Problem Set: A Nanobody Against a Chaperone-like Domain

How does a binder hold a surface that offers a strand of exposed backbone, a greasy patch beside it, and charged groups of both signs around the edges? Each feature asks for a different chemistry, and neighboring binder residues must satisfy them together. The target is the LpdD-like chaperone-like domain-containing protein from Candidatus Methanosuratincola, and the binder is a nanobody.

Target sequence: MGITASFGKGRYRIFAEAIQAGDGIIVYVGGGERPHIGGFSLSDPPASAVSFSIPLHKDFVVSHQVSEKVSRATGKRCLAVSGIHVENATKEEISMLVNNALACTDILIELMREAGLSSTASTSPTS
Starting binder sequence: DVQLVESGGGLVNPGGSLRLSCAASGRTVSDLAMGWFRQAPGKEREFVVAIGWDDSIVDAVSLEGRFTISRDNAKNTVYLQINSLRPEDTAVYYCASDLTRSGRPRLNEDYYDYWGQGTLVTVSS

A model of the two together, with the target as the first chain:
């Protein structure tokens, strides 16, 4: 499955893409003015997530939240990579970017369930 | 009671661009999830791109970003911009809208209750 979700506009636009990697999932969440690789996290249930930030200033550690949310929802190992940058972002702008990244993640989770990426789907569950 | 009318299809050369329109009536497009699907000759209808009420967008990676959805609330119209057209893009393109009140973009056509009659895009050669 190759699906891109995006949310937000202009310098606050975030996009996310999920790739099935065997029994696991890779998610890239990028955006703002300059998408890049700023950090990554690996969630491997039942183990806790492990995270790494580059360059260790920890301005955006969204990959941790993304990997955990995806892994919890799918039951699968998830590697999340984040790269969101807005020059001279205020605390309010950072909060908006994080919220947009999590909104993209929620969209991806729902679409992965719709596409059958969850290993437990036998019939459409009613929510 | 949403009515959807697609327009803008036609014959184009490879590498060209085309903008399709989907005019809606009966409901405001800003309250709905709106999607574009296409059906090539002899193939099943497939998802192209969708936009949610909150302007969230979902698109197929296989289409390489060549298909861009946008919404004009003042005209109650949704657009599909198709760039770098290829012969394999030849298909009938359908605009669709959800009824579910979620307003979130969906991949499966079963989530879309209102459909236009389609507009044909033919890419020559």
């Amino acid at each position: 499955m190759g699906i891109t979700a995006s949310f937000g506009k202009g310098r606050y636009r975030i996009f996310a893409e999920a790739i099935q990697a065997g029994d696991g999932i890779i998610v890239y969440v990028g955006g703002g003015e300059r998408p890049h690789i700023g950090g990554f996290s690996l969630s491997d249930p039942p183990a806790s997530a492990v995270s790494f930030s580059i360059p260790l200033h920890k301005d955006f550690v969204v990959s941790h939240q993304v990997s955990e949310k995806v892994s919890r929802a799918t039951g699968k190992r998830c590697l999340a990579v984040s790269g969101i940058h807005v020059e001279n972002a205020t605390k309010e702008e950072i909060s908006m970017l994080v919220n947009n990244a999590l909104a993209c993640t929620d969209i991806l989770i729902e679409l992965m369930r719709e596409a059958g990426l969850s290993s437990t789907a036998s019939t459409s569950p009613t929510s | 009671d949403v009515q959807l009318v697609e327009s803008g299809g036609g014959l184009v050369n490879p590498g060209g661009s085309l903008r399709l329109s989907c005019a809606a009536s009966g409901r405001t497009v800003s309250d709905l999830a709106m999607g574009w699907f296409r059906q090539a000759p002899g193939k099943e209808r497939e998802f192209v791109v969708a936009i949610g009420w909150d302007d969230s967008i979902v698109d197929a990676v296989s289409l390489e970003g060549r298909f861009t959805i946008s919404r004009d609330n003042a005209k109650n119209t949704v657009y599909l911009q198709i760039n770098s057209l290829r012969p394999e893009d030849t298909a009938v393109y359908y605009c669709a809208s959800d009824l579910t009140r979620s307003g979130r973009p969906r991949l499966n056509e079963d989530y879309y209750d209102y459909w236009g009659q389609g507009t044909l895009v033919t890419v020559s050669s």

Numbering runs sequentially along each chain, not by an antibody scheme. Structures, and verdicts on whether a change helps, hurts or leaves binding alone, are all computed, not measured; whether any design really binds is unknown.

In the starting model, binder CDR2 lies along the target strand I3 to F7. The backbones of I57, D59 and V61 hydrogen-bond with those of target S6, T4 and G2. V58 and CDR3 residue L107 cover target I3, A5 and L111, while D55 pairs with target K9. L107, N108 and Y111 sit against E114 on a target helix. Each variant below is compared with the parent, the best design so far.

1. Problem. Does S56Y/I57T/V58Y, all in CDR2, do anything to binding at all?
Solution. Yes, it is predicted to weaken it greatly, so the parent stays. In the parent, S56 packs against target F7, V58 against A5 and L111, and I57 hydrogen-bonds through its backbone to S6. The variant gives no reliable model of these contacts. Two large tyrosines may be too bulky for the space held by serine and valine, but the three mutations cannot be separated.

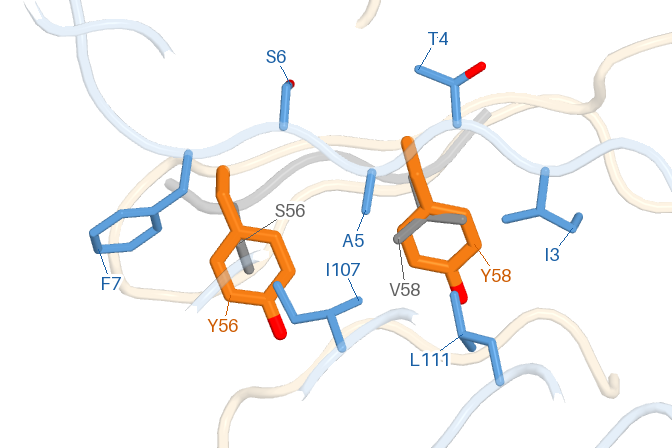
Close-up of S56Y and V58Y laid onto the parent's pose, old side chains gray, new ones orange, and target residues including A5, F7 and L111 blue. These views use one predicted model apiece and draw its polar contacts as dashes; a bond that most other predictions lack is treated as absent in the text.

2. Problem. S56R in CDR2 and N108D in CDR3 are introduced together. What happens to binding?
Solution. Binding is predicted to drop sharply, and the parent is kept. S56 had packed on target F7; N108 had packed on E114 and hydrogen-bonded to it through its backbone. Neither contact can be trusted in the variant's model. An aspartate facing E114 probably suffers charge repulsion, and arginine is far larger than serine; this pair alone doesn't show which matters more.

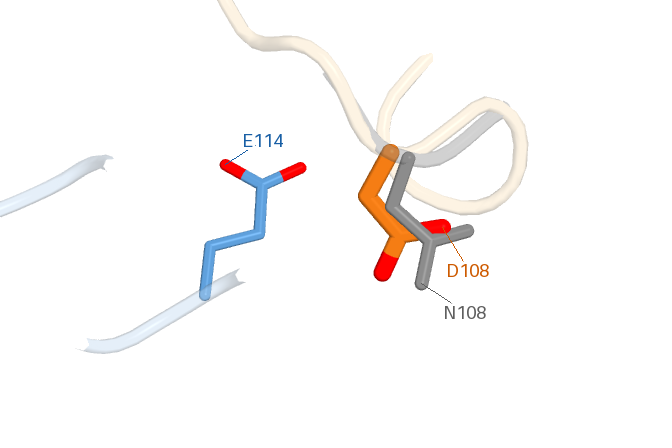
Close-up of N108D laid onto the parent's pose, with target E114.

3. Problem. Rate D55E, a CDR2 mutation that lengthens an acid, as a modification to the binder's binding.
Solution. Neutral, most likely, so the parent is unchanged. D55 forms a salt bridge with target K9, and E55 forms one too. The charge is the same, which plausibly explains the similar result. Elsewhere, L107 no longer packs on E114, with no clear predicted cost.

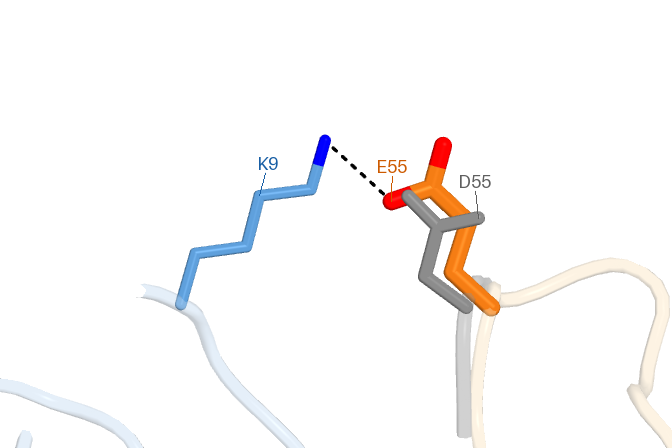
Close-up of D55E beside target K9.

4. Problem. Is the S56K/D59G/L107I variant, with two mutations in CDR2 and one in CDR3, predicted to be the better binder here?
Solution. No, it is predicted to be much worse, and the parent stays. The parent has S56 on target F7, a backbone hydrogen bond from D59 to T4, and L107 packed on I3, L111 and E114. None is dependably modelled afterward. A long, charged lysine may suit the place beside F7 poorly, but the blame can't be assigned within this trio.

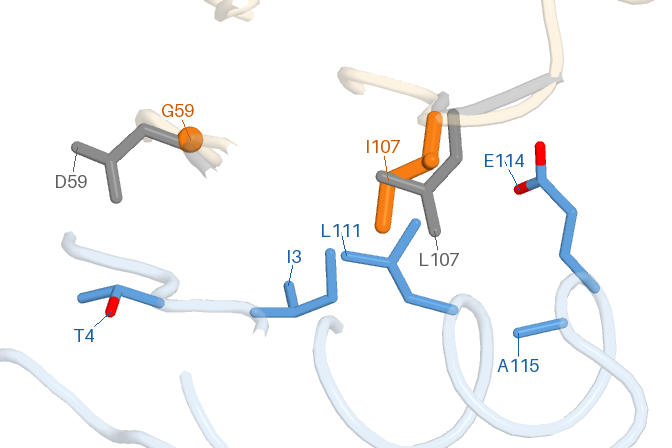
Close-up of D59G and L107I laid onto the parent's pose, with target T4, I3, L111 and E114.

5. Problem. Does D54N/L107I, one mutation in CDR2 and one in CDR3, do anything to binding at all?
Solution. Not really; it is predicted to be neutral, and the parent is kept. N54 still packs on target F7, as D54 did. I107 keeps the packing of L107 on I3, L111 and E114, and its backbone hydrogen bond to E114. Leucine and isoleucine are similar in size and greasiness, which likely accounts for the match. L107I is therefore an unlikely sole culprit in the previous variant.

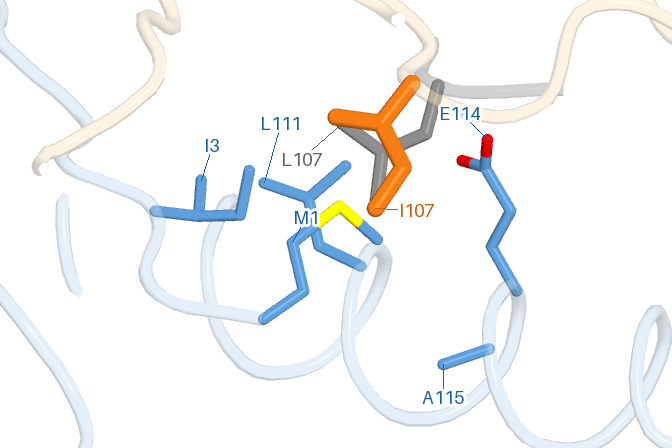
Close-up of L107I with target I3, L111, E114 and A115.

6. Problem. S56R is now introduced alone. What happens to binding?
Solution. Binding is predicted to fall greatly, so the parent stays. The small S56 packs on target F7, whereas no trustworthy placement emerges for R56. Arginine's bulk and charge probably fit badly beside an aromatic ring in this crowded part of CDR2. The result also shows that S56R is enough by itself to account for a loss like that of S56R/N108D, though N108D remains untested alone.

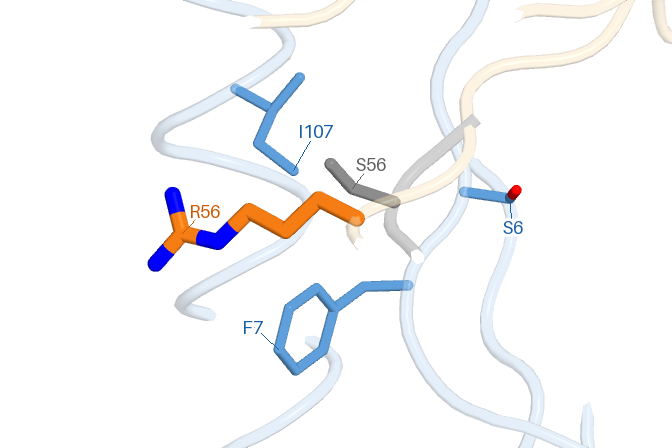
Close-up of S56R with target S6, F7 and I107.

7. Problem. Rate D98N/Y111R, both in CDR3, as a modification to the binder's binding.
Solution. Beneficial, most likely, and both mutations enter the new parent. Residue 98 has no steady target contact before or after. Y111 packs on target E114, and R111 does the same, while L107 loses its packing there. These contacts do not explain the gain, and the pair doesn't reveal which mutation supplies it.

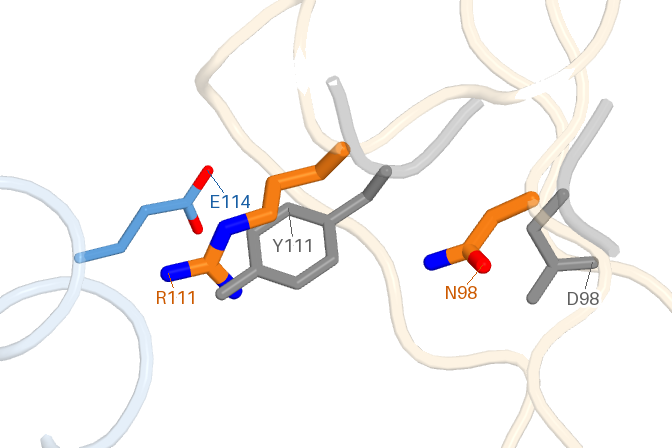
Close-up of D98N and Y111R with target E114.

8. Problem. Is the I57W variant, altered in the middle of CDR2, predicted to be the better binder here?
Solution. No, it is predicted to be much worse, and the parent stays. I57 contributes a backbone-to-backbone hydrogen bond with target S6, which any residue type could in principle make. Yet the model of W57 is too uncertain to show it. The large aromatic side chain probably disturbs how CDR2 lies along the strand.

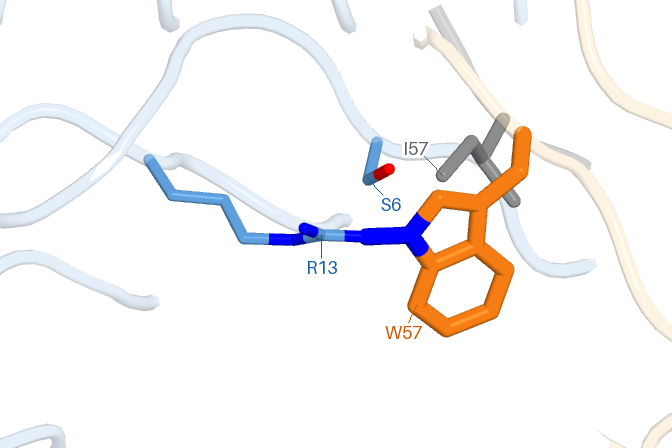
Close-up of I57W with target S6 and R13.

9. Problem. Does D54T/I57F, both in CDR2, do anything to binding at all?
Solution. Yes, it is predicted to weaken it severely, so the parent is kept. D54 had packed on target F7 and I57 had bonded to S6 through its backbone; neither contact is reliably recovered. Phenylalanine, like the tryptophan tried before, is a bulky aromatic and may be the problem, but D54T came with it and can't be cleared.

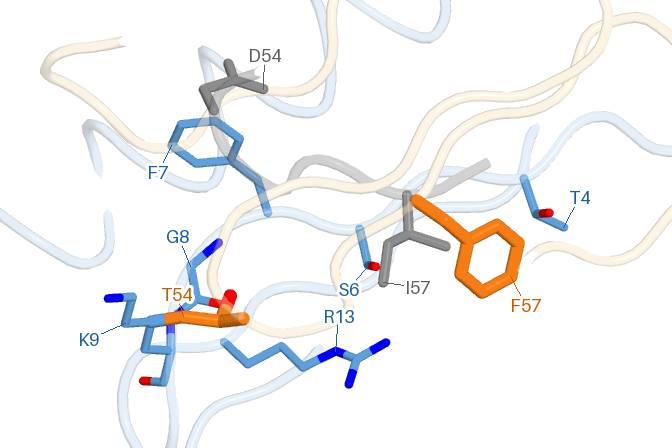
Close-up of D54T and I57F with target S6, F7 and K9.

10. Problem. D55E is introduced again, this time into the parent carrying D98N/Y111R. What happens to binding?
Solution. Binding is predicted to increase, and D55E joins the parent. In this parent, D55 has only marginal contact with target S6 and K9; E55 forms a salt bridge with K9. The longer acid plausibly reaches the lysine better. In the starting design aspartate already had that salt bridge, which fits the neutral result there. N108 also gains a side-chain hydrogen bond to E114.

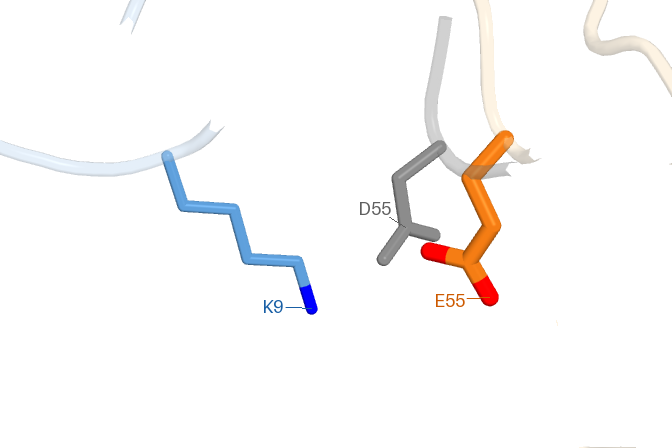
Close-up of D55E beside target K9.

11. Problem. Rate I57E/D59N/L107F, two mutations in CDR2 and one in CDR3, as a modification to the binder's binding.
Solution. Beneficial, most likely, and all three are carried forward. E57 and N59 keep the backbone bonds to target S6 and T4. F107 keeps its own backbone bond to E114 and packs on I3, L111, E114 and A115, where L107 had covered only I3 and L111. A larger greasy side chain suits this patch, a likely contributor, though the three aren't isolated. The N108 side chain now bonds to the backbone of E114 instead of its side chain, and V58 loses A5.

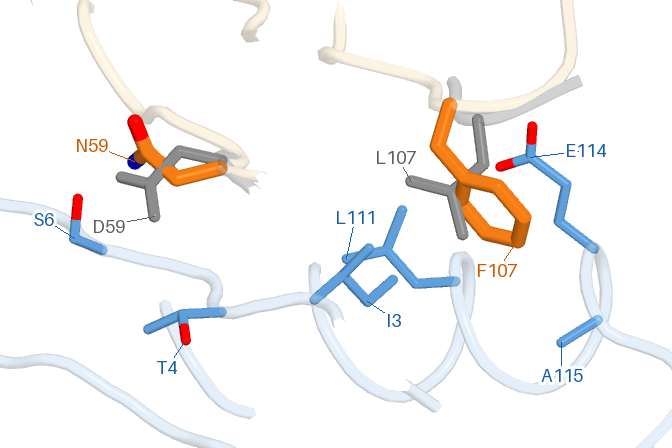
Close-up of D59N and L107F with target T4, I3, L111 and A115.

12. Problem. Is the R111N variant, altered in CDR3, predicted to be the better binder here?
Solution. No, it is predicted to be comparable, so the parent keeps R111. Arginine packs on target E114; asparagine hydrogen-bonds to it instead. Meanwhile S56 loses its packing on F7, and N108 loses its side-chain bond to the E114 backbone. The new polar contact may offset those losses.

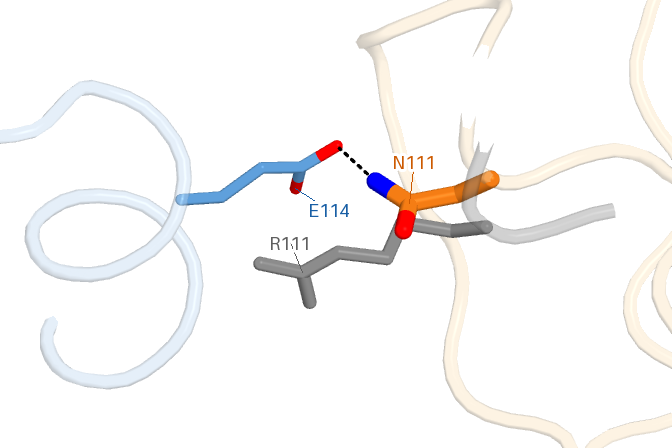
Close-up of R111N with target E114.

13. Problem. Does F107E, in CDR3, do anything to binding at all?
Solution. Yes, it is predicted to weaken it drastically, and the parent stays. F107 packs on target I3, L111, E114 and A115, with a backbone bond to E114. For E107 no dependable arrangement is found. Putting a negative charge in a greasy patch, next to another acid, is the likely fault.

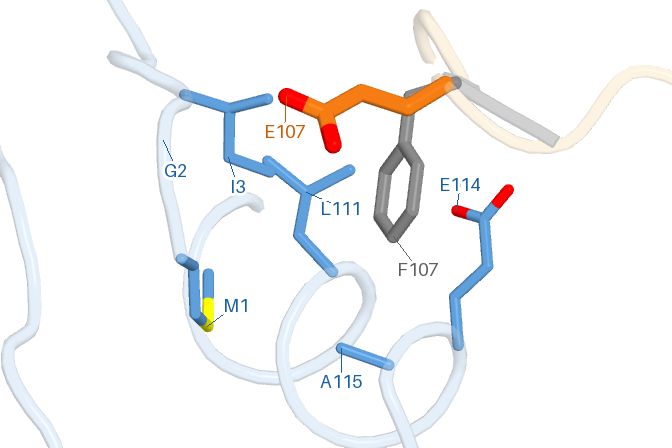
Close-up of F107E laid onto the parent's pose, with target I3, L111, E114 and A115.

14. Problem. V58A, which trims a CDR2 side chain, is introduced. What happens to binding?
Solution. Binding is predicted to increase, and V58A joins the parent. V58 packs on target I3 and L111; A58 keeps only L111. In exchange, E55 packs on F7 and G8, though it loses its salt bridge with K9, and R104 packs on I107. The smaller side chain may let the surrounding residues settle closer.

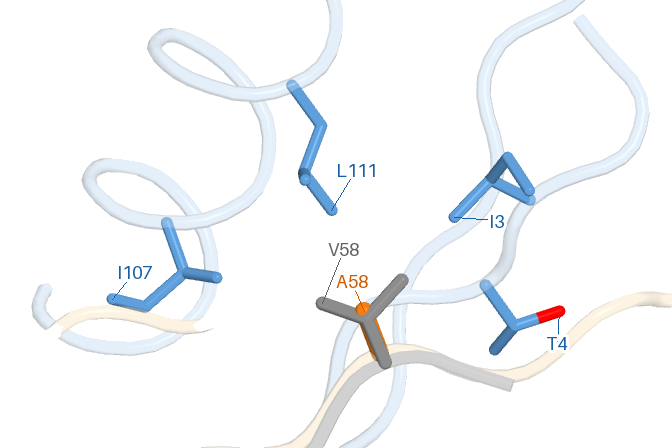
Close-up of V58A with target I3, I107 and L111.

15. Problem. Rate E57D/N108G/R111T, one mutation in CDR2 and two in CDR3, as a modification to the binder's binding.
Solution. Strongly harmful, most likely, so the parent is kept. E57 holds target S6 through its backbone, R111 packs on E114, and N108 bonds to E114 through both backbone and side chain. None of this is modelled with confidence in the variant. Glycine has no side chain to make N108's bonds, a plausible part of the loss, but the shares of the three are unknown.

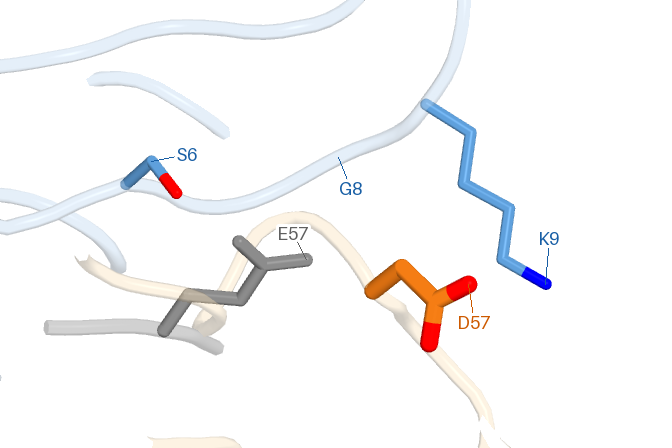
Close-up of E57D laid onto the parent's pose, with target S6, G8 and K9.

16. Problem. Is the L32I variant, altered in CDR1, predicted to be the better binder here?
Solution. No, it is predicted to be comparable, and the parent stays. Neither L32 nor I32 has a steady contact with the target. Swapping two similar greasy residues away from the interface would be expected to change little.

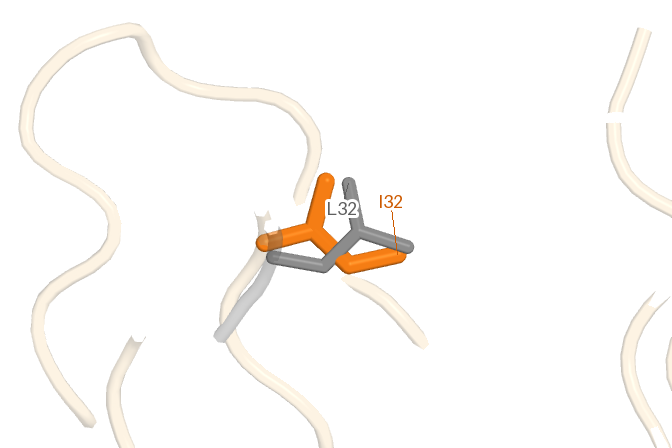
Close-up of L32I, with no target residue near enough to be drawn.

17. Problem. Does S102G, in CDR3, do anything to binding at all?
Solution. Not really; it is predicted to be neutral, so the parent keeps S102. Neither serine nor glycine touches the target steadily here, so there is no direct contact to lose.

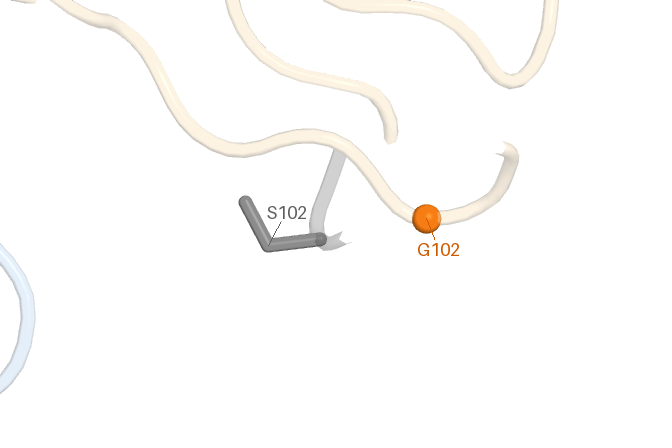
Close-up of S102G, with no target residue near enough to be drawn.

18. Problem. S56T, which adds one methyl group in CDR2, is introduced. What happens to binding?
Solution. Binding is predicted to decrease, and the parent stays. T56 still packs on target F7 and I107, as S56 does, and E57 and N59 gain hydrogen bonds to S6. But D54 loses F7, and E55 loses F7 and G8. The added bulk may push these neighbors away, at a cost the new bonds don't cover.

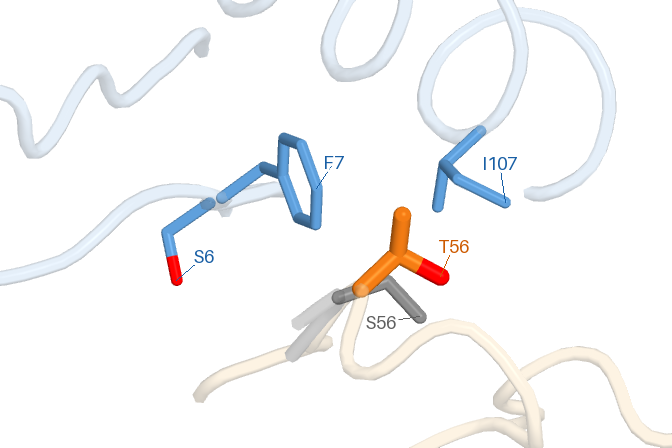
Close-up of S56T with target S6, F7 and I107.

The best design is therefore the parent from Problem 14, carrying D55E, I57E, V58A, D59N, D98N, L107F and Y111R. It is predicted to be a much better binder than the starting design.

Final binder sequence: DVQLVESGGGLVNPGGSLRLSCAASGRTVSDLAMGWFRQAPGKEREFVVAIGWDESEANAVSLEGRFTISRDNAKNTVYLQINSLRPEDTAVYYCASNLTRSGRPRFNEDRYDYWGQGTLVTVSS

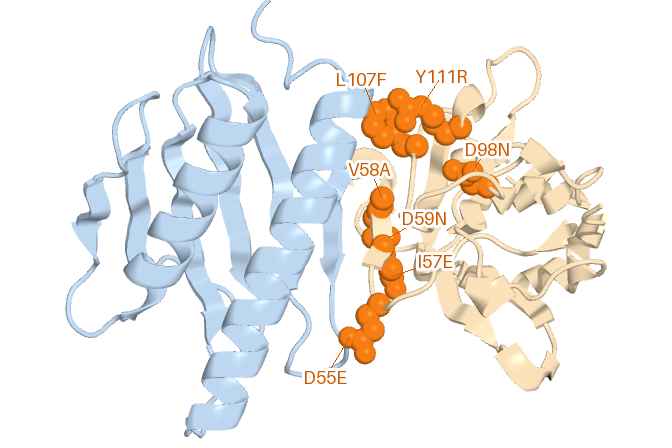
The whole final complex, target pale blue and binder pale orange, with side chains that differ from the starting design as orange spheres.

What this target wants from a binder

The predictions favor a CDR2 that lies close along the target strand, with residues 57, 59 and 61 giving backbone hydrogen bonds to S6, T4 and G2. Position 56 should stay small: serine is best of those tried, threonine is worse, and variants with arginine, lysine or tyrosine fare much worse. Position 58 also favors a small side chain, with alanine ahead of valine. At 57, avoid large aromatics; glutamate is accepted, though its own benefit is unproven. At 55, an acid suits the neighborhood of K9, and glutamate helps in the later context, even though its salt bridge is not indispensable.

In CDR3, position 107 needs a greasy side chain over I3 and L111. Leucine and isoleucine look interchangeable, phenylalanine covers more, and glutamate should be avoided. Asparagine at 108 bonds well to E114; aspartate and glycine appeared only in losing combinations, so doubt remains. At 111, arginine and asparagine are about equal. In the final model, R104 and R106 also form salt bridges with target E110, a sensible match of charge that no variant has tested. Positions 32 and 102, away from the interface, offer little to gain from the changes tried.